Q: What is the target here, and what are the two starting sequences?

A: The target is Arabidopsis NAC domain containing protein 87 from Hibiscus trionum, possibly only one domain of it; NAC proteins are plant transcription factors. The binder is a 75-residue minibinder. Structures and binding effects alike are computed, read from a prediction model's own view of the interface, and nothing is measured.

Target sequence: MPDIPPGLVFDPSGVEILSFYLPMLIANGGNVVAGLGQYSKLIMVSNVYSCEPWFFFRDDEPDAFGRGEQRFVFSCREKIARKNSNGKRPRREVHGTEGGGFWKSSTGEKPVADEHGRVLGFFNMLNFYEYHGHNNDYKKKNRKGELKKTSWIMYEYRLNGERFQEWVICKIKKTCRKKREAAGEATEDDDGGLVREIEELASSPDED

Starting binder sequence: MLEEIIEVLKELFIEAEKDDKSASLSFEDDKGEPIIIDLELSKDDKYVTVAIQYGGLPPPIFRTSKDKLKQDFGL

The predicted pose of the binder on its target:
Amino acid sequence: MPDIPPGLVFDPSGVEILSFYLPMLIANGGNVVAGLGQYSKLIMVSNVYSCEPWFFFRDDEPDAFGRGEQRFVFSCREKIARKNSNGKRPRREVHGTEGGGFWKSSTGEKPVADEHGRVLGFFNMLNFYEYHGHNNDYKKKNRKGELKKTSWIMYEYRLNGERFQEWVICKIKKTCRKKREAAGEATEDDDGGLVREIEELASSPDED
Amino acid sequence: MLEEIIEVLKELFIEAEKDDKSASLSFEDDKGEPIIIDLELSKDDKYVTVAIQYGGLPPPIFRTSKDKLKQDFGL
């Protein structure tokens, strides 16, 4: 079995994800071994909304498989049941074991098109917001009171279709927070409206 | 086997830069199992994609920058 040379990273494009990996995993019921064989560790099968993002990086396995500093996850997601939702959006709240948080869309969904302009599906770039407070007593009493934007981002890919797409592939990675702020990401107010925004995001996913 | 794959990748990179932005080569491991390596340069000439097929399964696609590949492989 060939080892992956250093410097090569499993980093499929949106087109590759939506034309091959996601359809294949949906068709085989998430059986990564049947689809990827010896490469089955390149895509995890889990629920990206069931835990904080850093949990996908808490393994001891050496990077002989070319995963690099990102994780790909085949995930099922829940449709939001809020009656005021304008679209078929997933639940984005993470209850977690270490305080939880939520994923917030940066700019809404963007199309992924093939070389002929046919839209294969969409991706959404999300930032993870963590409930602030490492004291368990504060966490239990003030889950919605304080919010901290983290350096964790996720690209969530779904197929094109009129029905809610419950199966997705997500790319999770950590970025440099200072670099994002220097690029103008610090224009949004963090404190004045964050509590209300958390409740809306946790119960109502972003619209396109 | 890692060193052999690296040497093949060096050859494929040189060939891809000359002509069609892609190159492919197949060989066998010690057990006679075919290994197929495909290398392709991106249209903007900034990225390299590599597929290493083994055991008849569809290969995953690996990626790196052209500059990083040159640095890592001494090209």
């Amino acid at each position: 079995m060939p080892d992956i040379p250093p410097g090569l990273v499993f980093d499929p494009s949106g087109v590759e994800i939506l034309s091959f990996y996601l359809p294949m995993l949906i068709a085989n019921g998430g059986n990564v071994v049947a689809g990827l064989g010896q490469y089955s560790k390149l895509i995890m099968v889990s629920n990206v909304y069931s835990c904080e993002p850093w949990f996908f990086f808490r393994d001891d396995e050496p990077d002989a498989f070319g995963r690099g500093e990102q994780r790909f996850v085949f995930s099922c997601r829940e449709k939001i049941a809020r009656k005021n939702s304008n679209g078929k959006r997933p639940r984005r709240e993470v209850h977690g074991t270490e305080g939880g948080g939520f994923w917030k869309s940066s700019t809404g969904e963007k199309p992924v098109a093939d070389e002929h302009g046919r839209v294969l599906g969409f991706f959404n770039m999300l930032n993870f917001y963590e409930y602030h407070g490492h004291n368990n007593d504060y966490k239990k009493k003030n889950r919605k009171g304080e919010l901290k934007k983290t350096s964790w981002i996720m690209y969530e890919y779904r197929l094109n279709g009129e029905r809610f797409q419950e199966w997705v592939i997500c790319k999770i990675k950590k970025t440099c927070r200072k670099k994002r702020e220097a690029a103008g990401e610090a224009t949004e107010d963090d404190d004045g409206g964050l509590v209300r925004e958390i409740e809306e995001l946790a119960s109502s996913p972003d619209e396109d | 086997m890692l060193e052999e794959i690296i040497e093949v990748l060096k050859e494929l990179f040189i060939e891809a830069e000359k002509d069609d932005k892609s190159a492919s080569l197949s060989f066998e491991d010690d057990k006679g199992e075919p290994i197929i390596i495909d290398l392709e340069l991106s249209k903007d000439d900034k990225y390299v994609t590599v597929a290493i097929q083994y055991g008849g399964l569809p290969p995953p696609i690996f990626r790196t920058s052209k500059d990083k590949l040159k640095q890592d492989f001494g090209l």

Q: Which part of the target does the binder sit on?

A: Mostly the target's N-terminal loop, roughly P2 to S13, which is rich in proline and greasy residues. Beside it lie helix residues E16, F20, Y21 and M24, the stretch V33 to Y39, then L42, F65 and G66. The binder's helix 1 (L2, I5, I6, L9) rests near target P5, while its strand 4 (P60, F62, R63, T64) runs along the loop.

Q: Step one is F62W. In strand 4, F62 touches target I4, L8, V9, F10, Y39 and L42. What does the replacement do?

A: It is expected to help, so F62W joins the parent. W62 keeps most of those greasy contacts, adds G66, and its side chain hydrogen-bonds to the backbone of target F65. A likely reason is that tryptophan is both larger than phenylalanine and able to form a hydrogen bond.

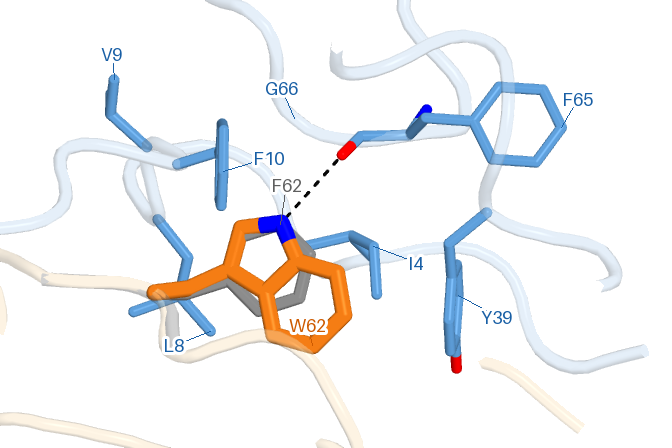
F62W, with the old side chain in gray, the new one in orange and target residues I4, L8, V9, F10, Y39, F65 and G66 in blue. Dashes in these pictures mark polar contacts in a single prediction; the description keeps to bonds found in a majority of the models.

Q: Step two is P58L. P58 lies in the loop before strand 4 and has no lasting contact with the target. What follows?

A: This replacement is expected to help greatly, and it is carried forward. L58 reaches target F20, Y21 and M24, and its backbone pairs with that of G35. Probably a greasy side chain now fills space against greasy neighbors where the proline contributed little.

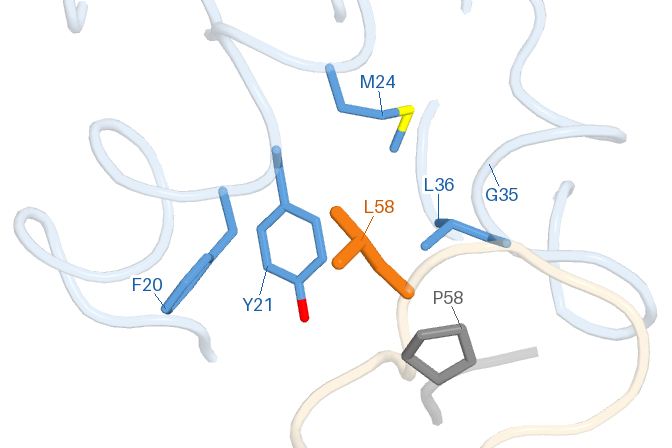
P58L beside target residues F20, Y21, M24, G35 and L36.

Q: Step three is P60A, at the start of strand 4. P60 touches target F10, L36, Y39 and L42. How does alanine fare?

A: It is expected to help, and A60 enters the parent. Yet A60 touches only F10 and Y39, and nearby I61 loses a backbone hydrogen bond to target Y21. The contacts therefore don't explain the gain; proline's rigidity may have been a poor fit for the strand, but that is a guess.

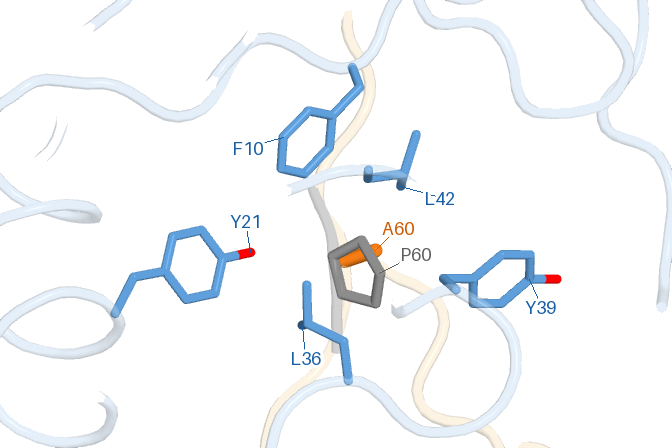
P60A beside target residues F10, Y21, L36, Y39 and L42.

Q: Step four is R63Y. In strand 4, R63 pairs backbone to backbone with target V9, while its side chain hydrogen-bonds to the backbone of D11 and forms a salt bridge with E16. Can tyrosine stand in?

A: The replacement is expected to hurt badly, so the parent keeps R63. Y63 retains the backbone pairing with V9 and rests against D11, but the salt bridge is gone. The likely cost is the lost positive charge opposite acidic E16.

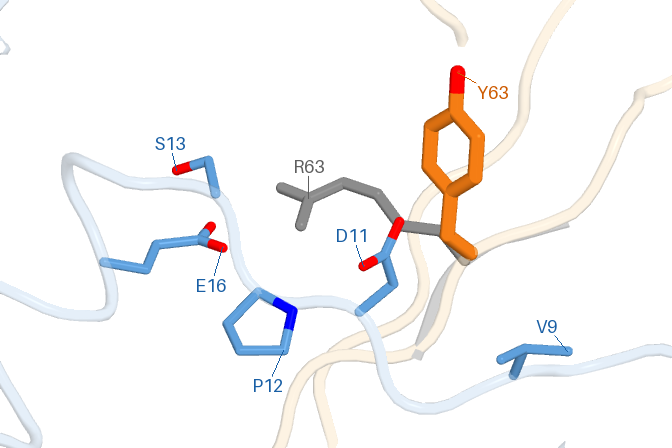
R63Y beside target residues V9, D11, P12, S13 and E16.

Q: Step five is W62F, which puts phenylalanine back at position 62 in the present parent. W62 touches target I4, L8, V9, F10, Y39, L42 and G66, and hydrogen-bonds to the backbone of F65. What changes?

A: Almost nothing: it is expected neither to help nor to hurt noticeably, and the parent keeps W62. F62 holds the greasy contacts but gives up G66 and the hydrogen bond. Either large aromatic seems to serve in this setting, so the advantage tryptophan showed in the starting design may depend on its surroundings.

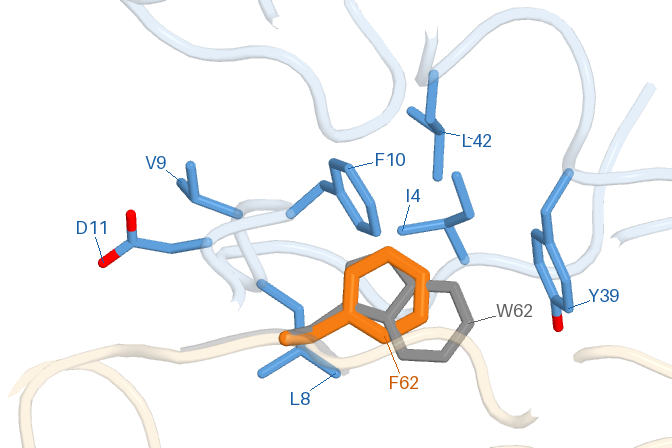
W62F beside target residues I4, L8, V9, F10, D11, Y39 and L42.

Q: Step six is R63L. It replaces the same arginine, with its contacts to V9, D11 and E16, by a greasy side chain of moderate size. The result?

A: It is expected to hurt badly, and the parent stands. The model settles on no dependable pose, so there are no new contacts to interpret. Leucine cannot supply a charge for E16, which is the plausible reason.

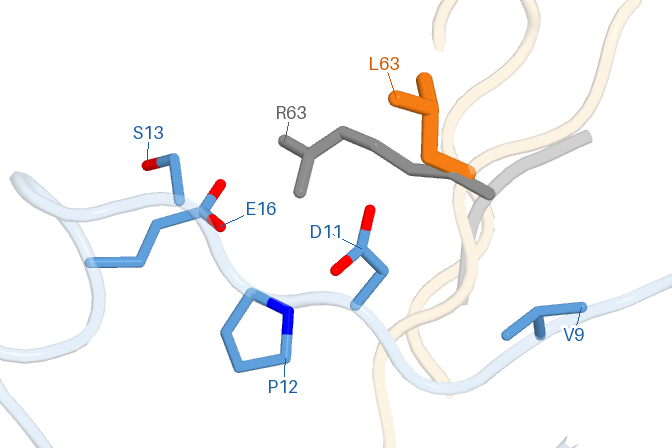
R63L, laid onto the earlier pose, beside target residues V9, D11, P12, S13 and E16.

Q: Step seven is I52T. I52 sits in strand 3 with its side chain against target Y39. Does a smaller, polar residue suit the spot?

A: It is expected to hurt, so I52 stays. T52 does hydrogen-bond to Y39, but V50 loses its contact with target L8 and Y54 its backbone pairing with Q38. Perhaps one polar contact does not repay the greasy surface given up.

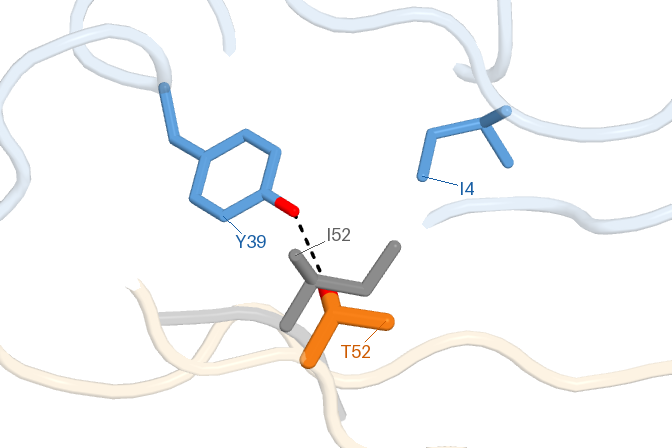
I52T beside target residues I4 and Y39.

Q: Step eight is I5W. I5, in helix 1, rests against target P5. What does a much larger aromatic do?

A: The replacement is expected to hurt, and the parent is unchanged. W5 makes only a marginal contact with target P2 and no longer meets P5, while neighboring L2 loses I4. Tryptophan is probably too bulky for this place.

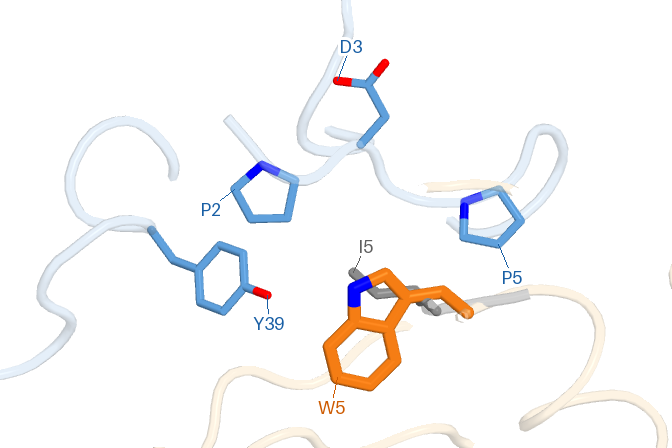
I5W beside target residues P2, D3, P5 and Y39.

Q: Step nine is R63M. Methionine is long and flexible like arginine, but uncharged. Does length preserve what R63 does at V9, D11 and E16?

A: Not in the model: the replacement is expected to hurt badly, and R63 remains. Again no pose is reliable enough to read contacts from. Length without charge seems insufficient near E16.

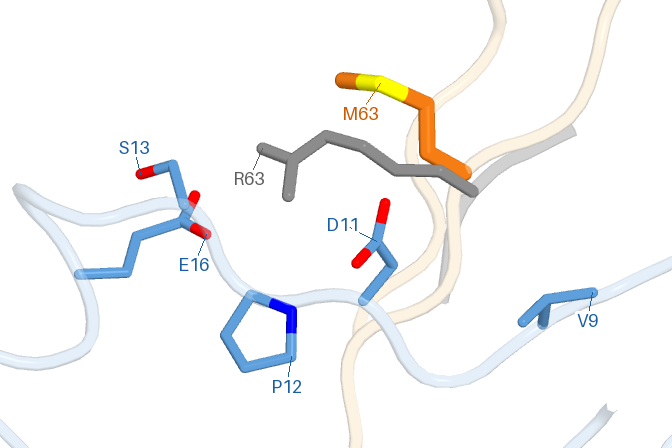
R63M, laid onto the earlier pose, beside target residues V9, D11, P12, S13 and E16.

Q: Step ten is D72G. D72, in helix 2, only grazes target P6 and G7. What happens when its side chain is removed?

A: It is expected to hurt badly, and D72 stays. G72 has no lasting contact, and over in helix 1, L2 loses target I4 and P5. So slight a direct contact doesn't account for so large a drop; glycine commonly loosens helices, which may matter here.

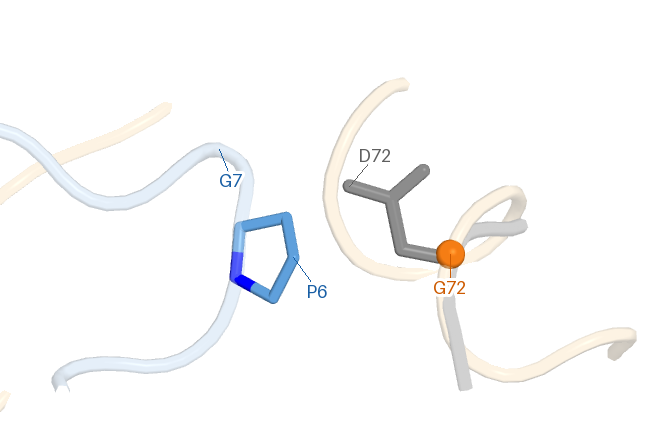
D72G beside target residues P6 and G7.

Q: Step eleven is G55L. G55 lies in the loop after strand 3, at the fringe of target V33 and G37. What does a large greasy side chain do there?

A: It is expected to hurt, so the parent keeps G55. L55 finds no lasting contact of its own, and the backbone pairings of Y54 with Q38 and L57 with A34 disappear. The added bulk may disturb a loop that suits glycine.

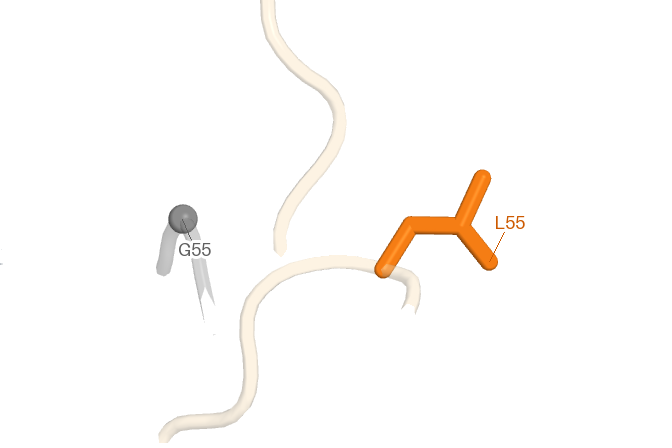
G55L, with no target residue close enough to be drawn.

Q: Step twelve is L58F. L58 now touches target F20, Y21 and M24 and pairs by backbone with G35. How does an aromatic compare?

A: About equally: no real change is expected, and L58 is retained. F58 keeps F20, M24 and the G35 pairing but drops Y21. Both side chains are large and greasy, which probably explains the tie.

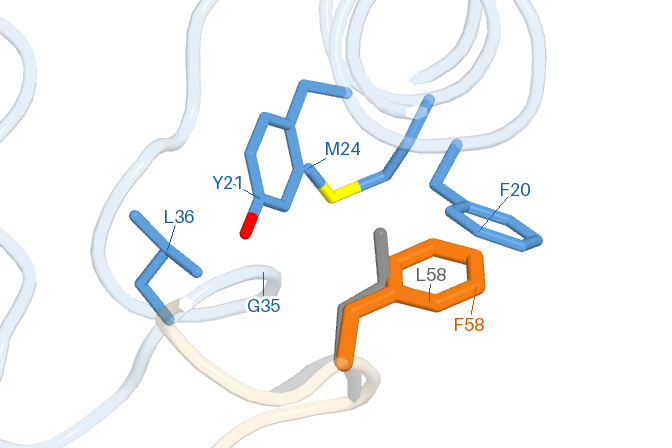
L58F beside target residues F20, Y21, M24, G35 and L36.

Q: Step thirteen is F73Y. F73, in helix 2, rests against target P5. What does an added hydroxyl bring?

A: No clear benefit or harm is expected, and F73 stays in the parent. Y73 shifts to target P6, hydrogen-bonding to its backbone, while L2 loses its contacts with I4 and P5. The gain and the losses may roughly cancel.

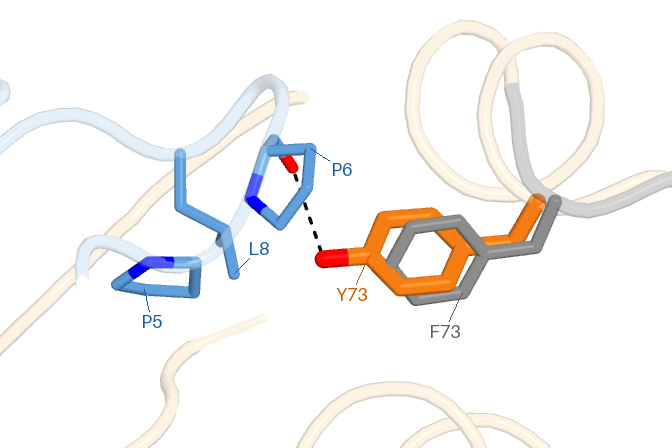
F73Y beside target residues P5, P6 and L8.

Q: Step fourteen is V50I. V50, in strand 3, touches target L8. Does one more carbon matter?

A: It is expected to hurt, and V50 is kept. I50 still touches L8, but L9 in helix 1 loses target P5. The extra size may crowd its surroundings, though the contacts show little.

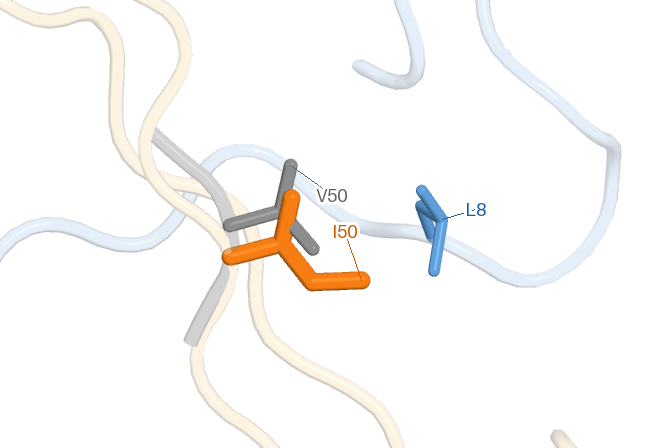
V50I beside target residue L8.

Q: Step fifteen is W62R. It swaps the aromatic that touches I4, L8, V9, F10, Y39, L42 and G66 for a long, charged side chain. What is predicted?

A: The replacement is expected to hurt badly, so W62 remains. No trustworthy pose emerges. A positive charge is likely ill-suited to such greasy surroundings.

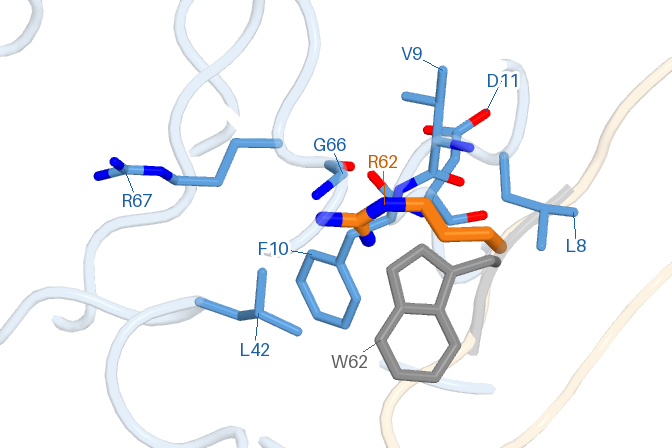
W62R, laid onto the earlier pose, beside target residues L8, V9, F10, D11, L42, G66 and R67.

Q: Step sixteen is R63V. Valine is small, greasy and at home in strands. Can it take over from R63 beside V9, D11 and E16?

A: It is expected to hurt badly, and the parent stays as it is. Here too the model offers no dependable pose. Valine, like the other residues tried here, brings no charge to E16.

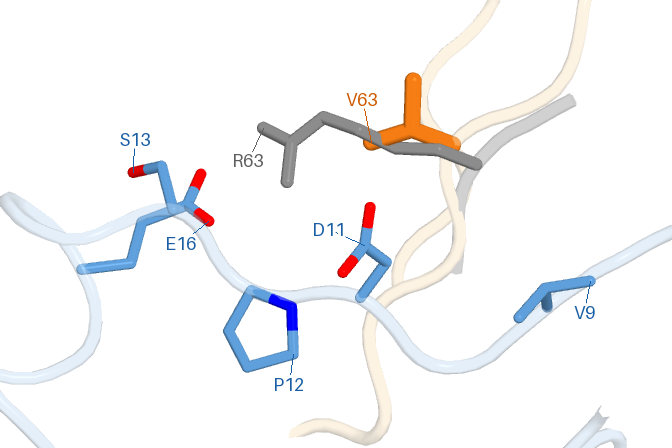
R63V, laid onto the earlier pose, beside target residues V9, D11, P12, S13 and E16.

Q: Which design is best overall, then?

A: The parent left after step three, the start with F62W/P58L/P60A. It is expected to bind far better than the starting design, though whether it binds at all is unknown.

Final binder sequence: MLEEIIEVLKELFIEAEKDDKSASLSFEDDKGEPIIIDLELSKDDKYVTVAIQYGGLLPAIWRTSKDKLKQDFGL

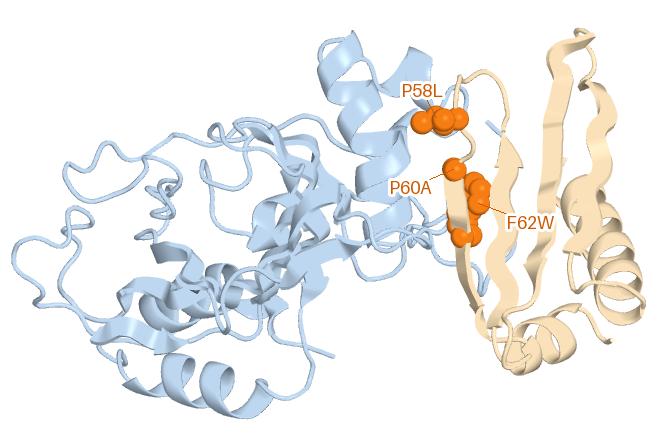
The whole final complex, with the target in pale blue, the binder in pale orange and the side chains that differ from the start as orange spheres.

Q: What does this target want from a binder?

A: The predictions favor arginine at 63, where its positive charge meets target E16 and its side chain also bonds to the backbone of D11: tyrosine, leucine, methionine and valine are all expected to hurt badly there, and lysine is untested. Position 62 wants a large aromatic among I4, L8, F10 and Y39; tryptophan and phenylalanine come out level in the final setting, and arginine does badly. Position 58 wants a large greasy side chain against F20 and M24, leucine or phenylalanine, rather than proline. Alanine is favored over proline at 60, for reasons the contacts leave open.

Around these, the predictions favor modest greasy residues: isoleucine at 5 near P5, valine at 50 near L8 and isoleucine at 52 near Y39. An aromatic at 73 suits P5 and P6, with or without a hydroxyl. What to avoid is extra bulk at 5, 50 or 55, a swap to threonine at 52, and glycine at 72, even though D72 itself hardly meets the target.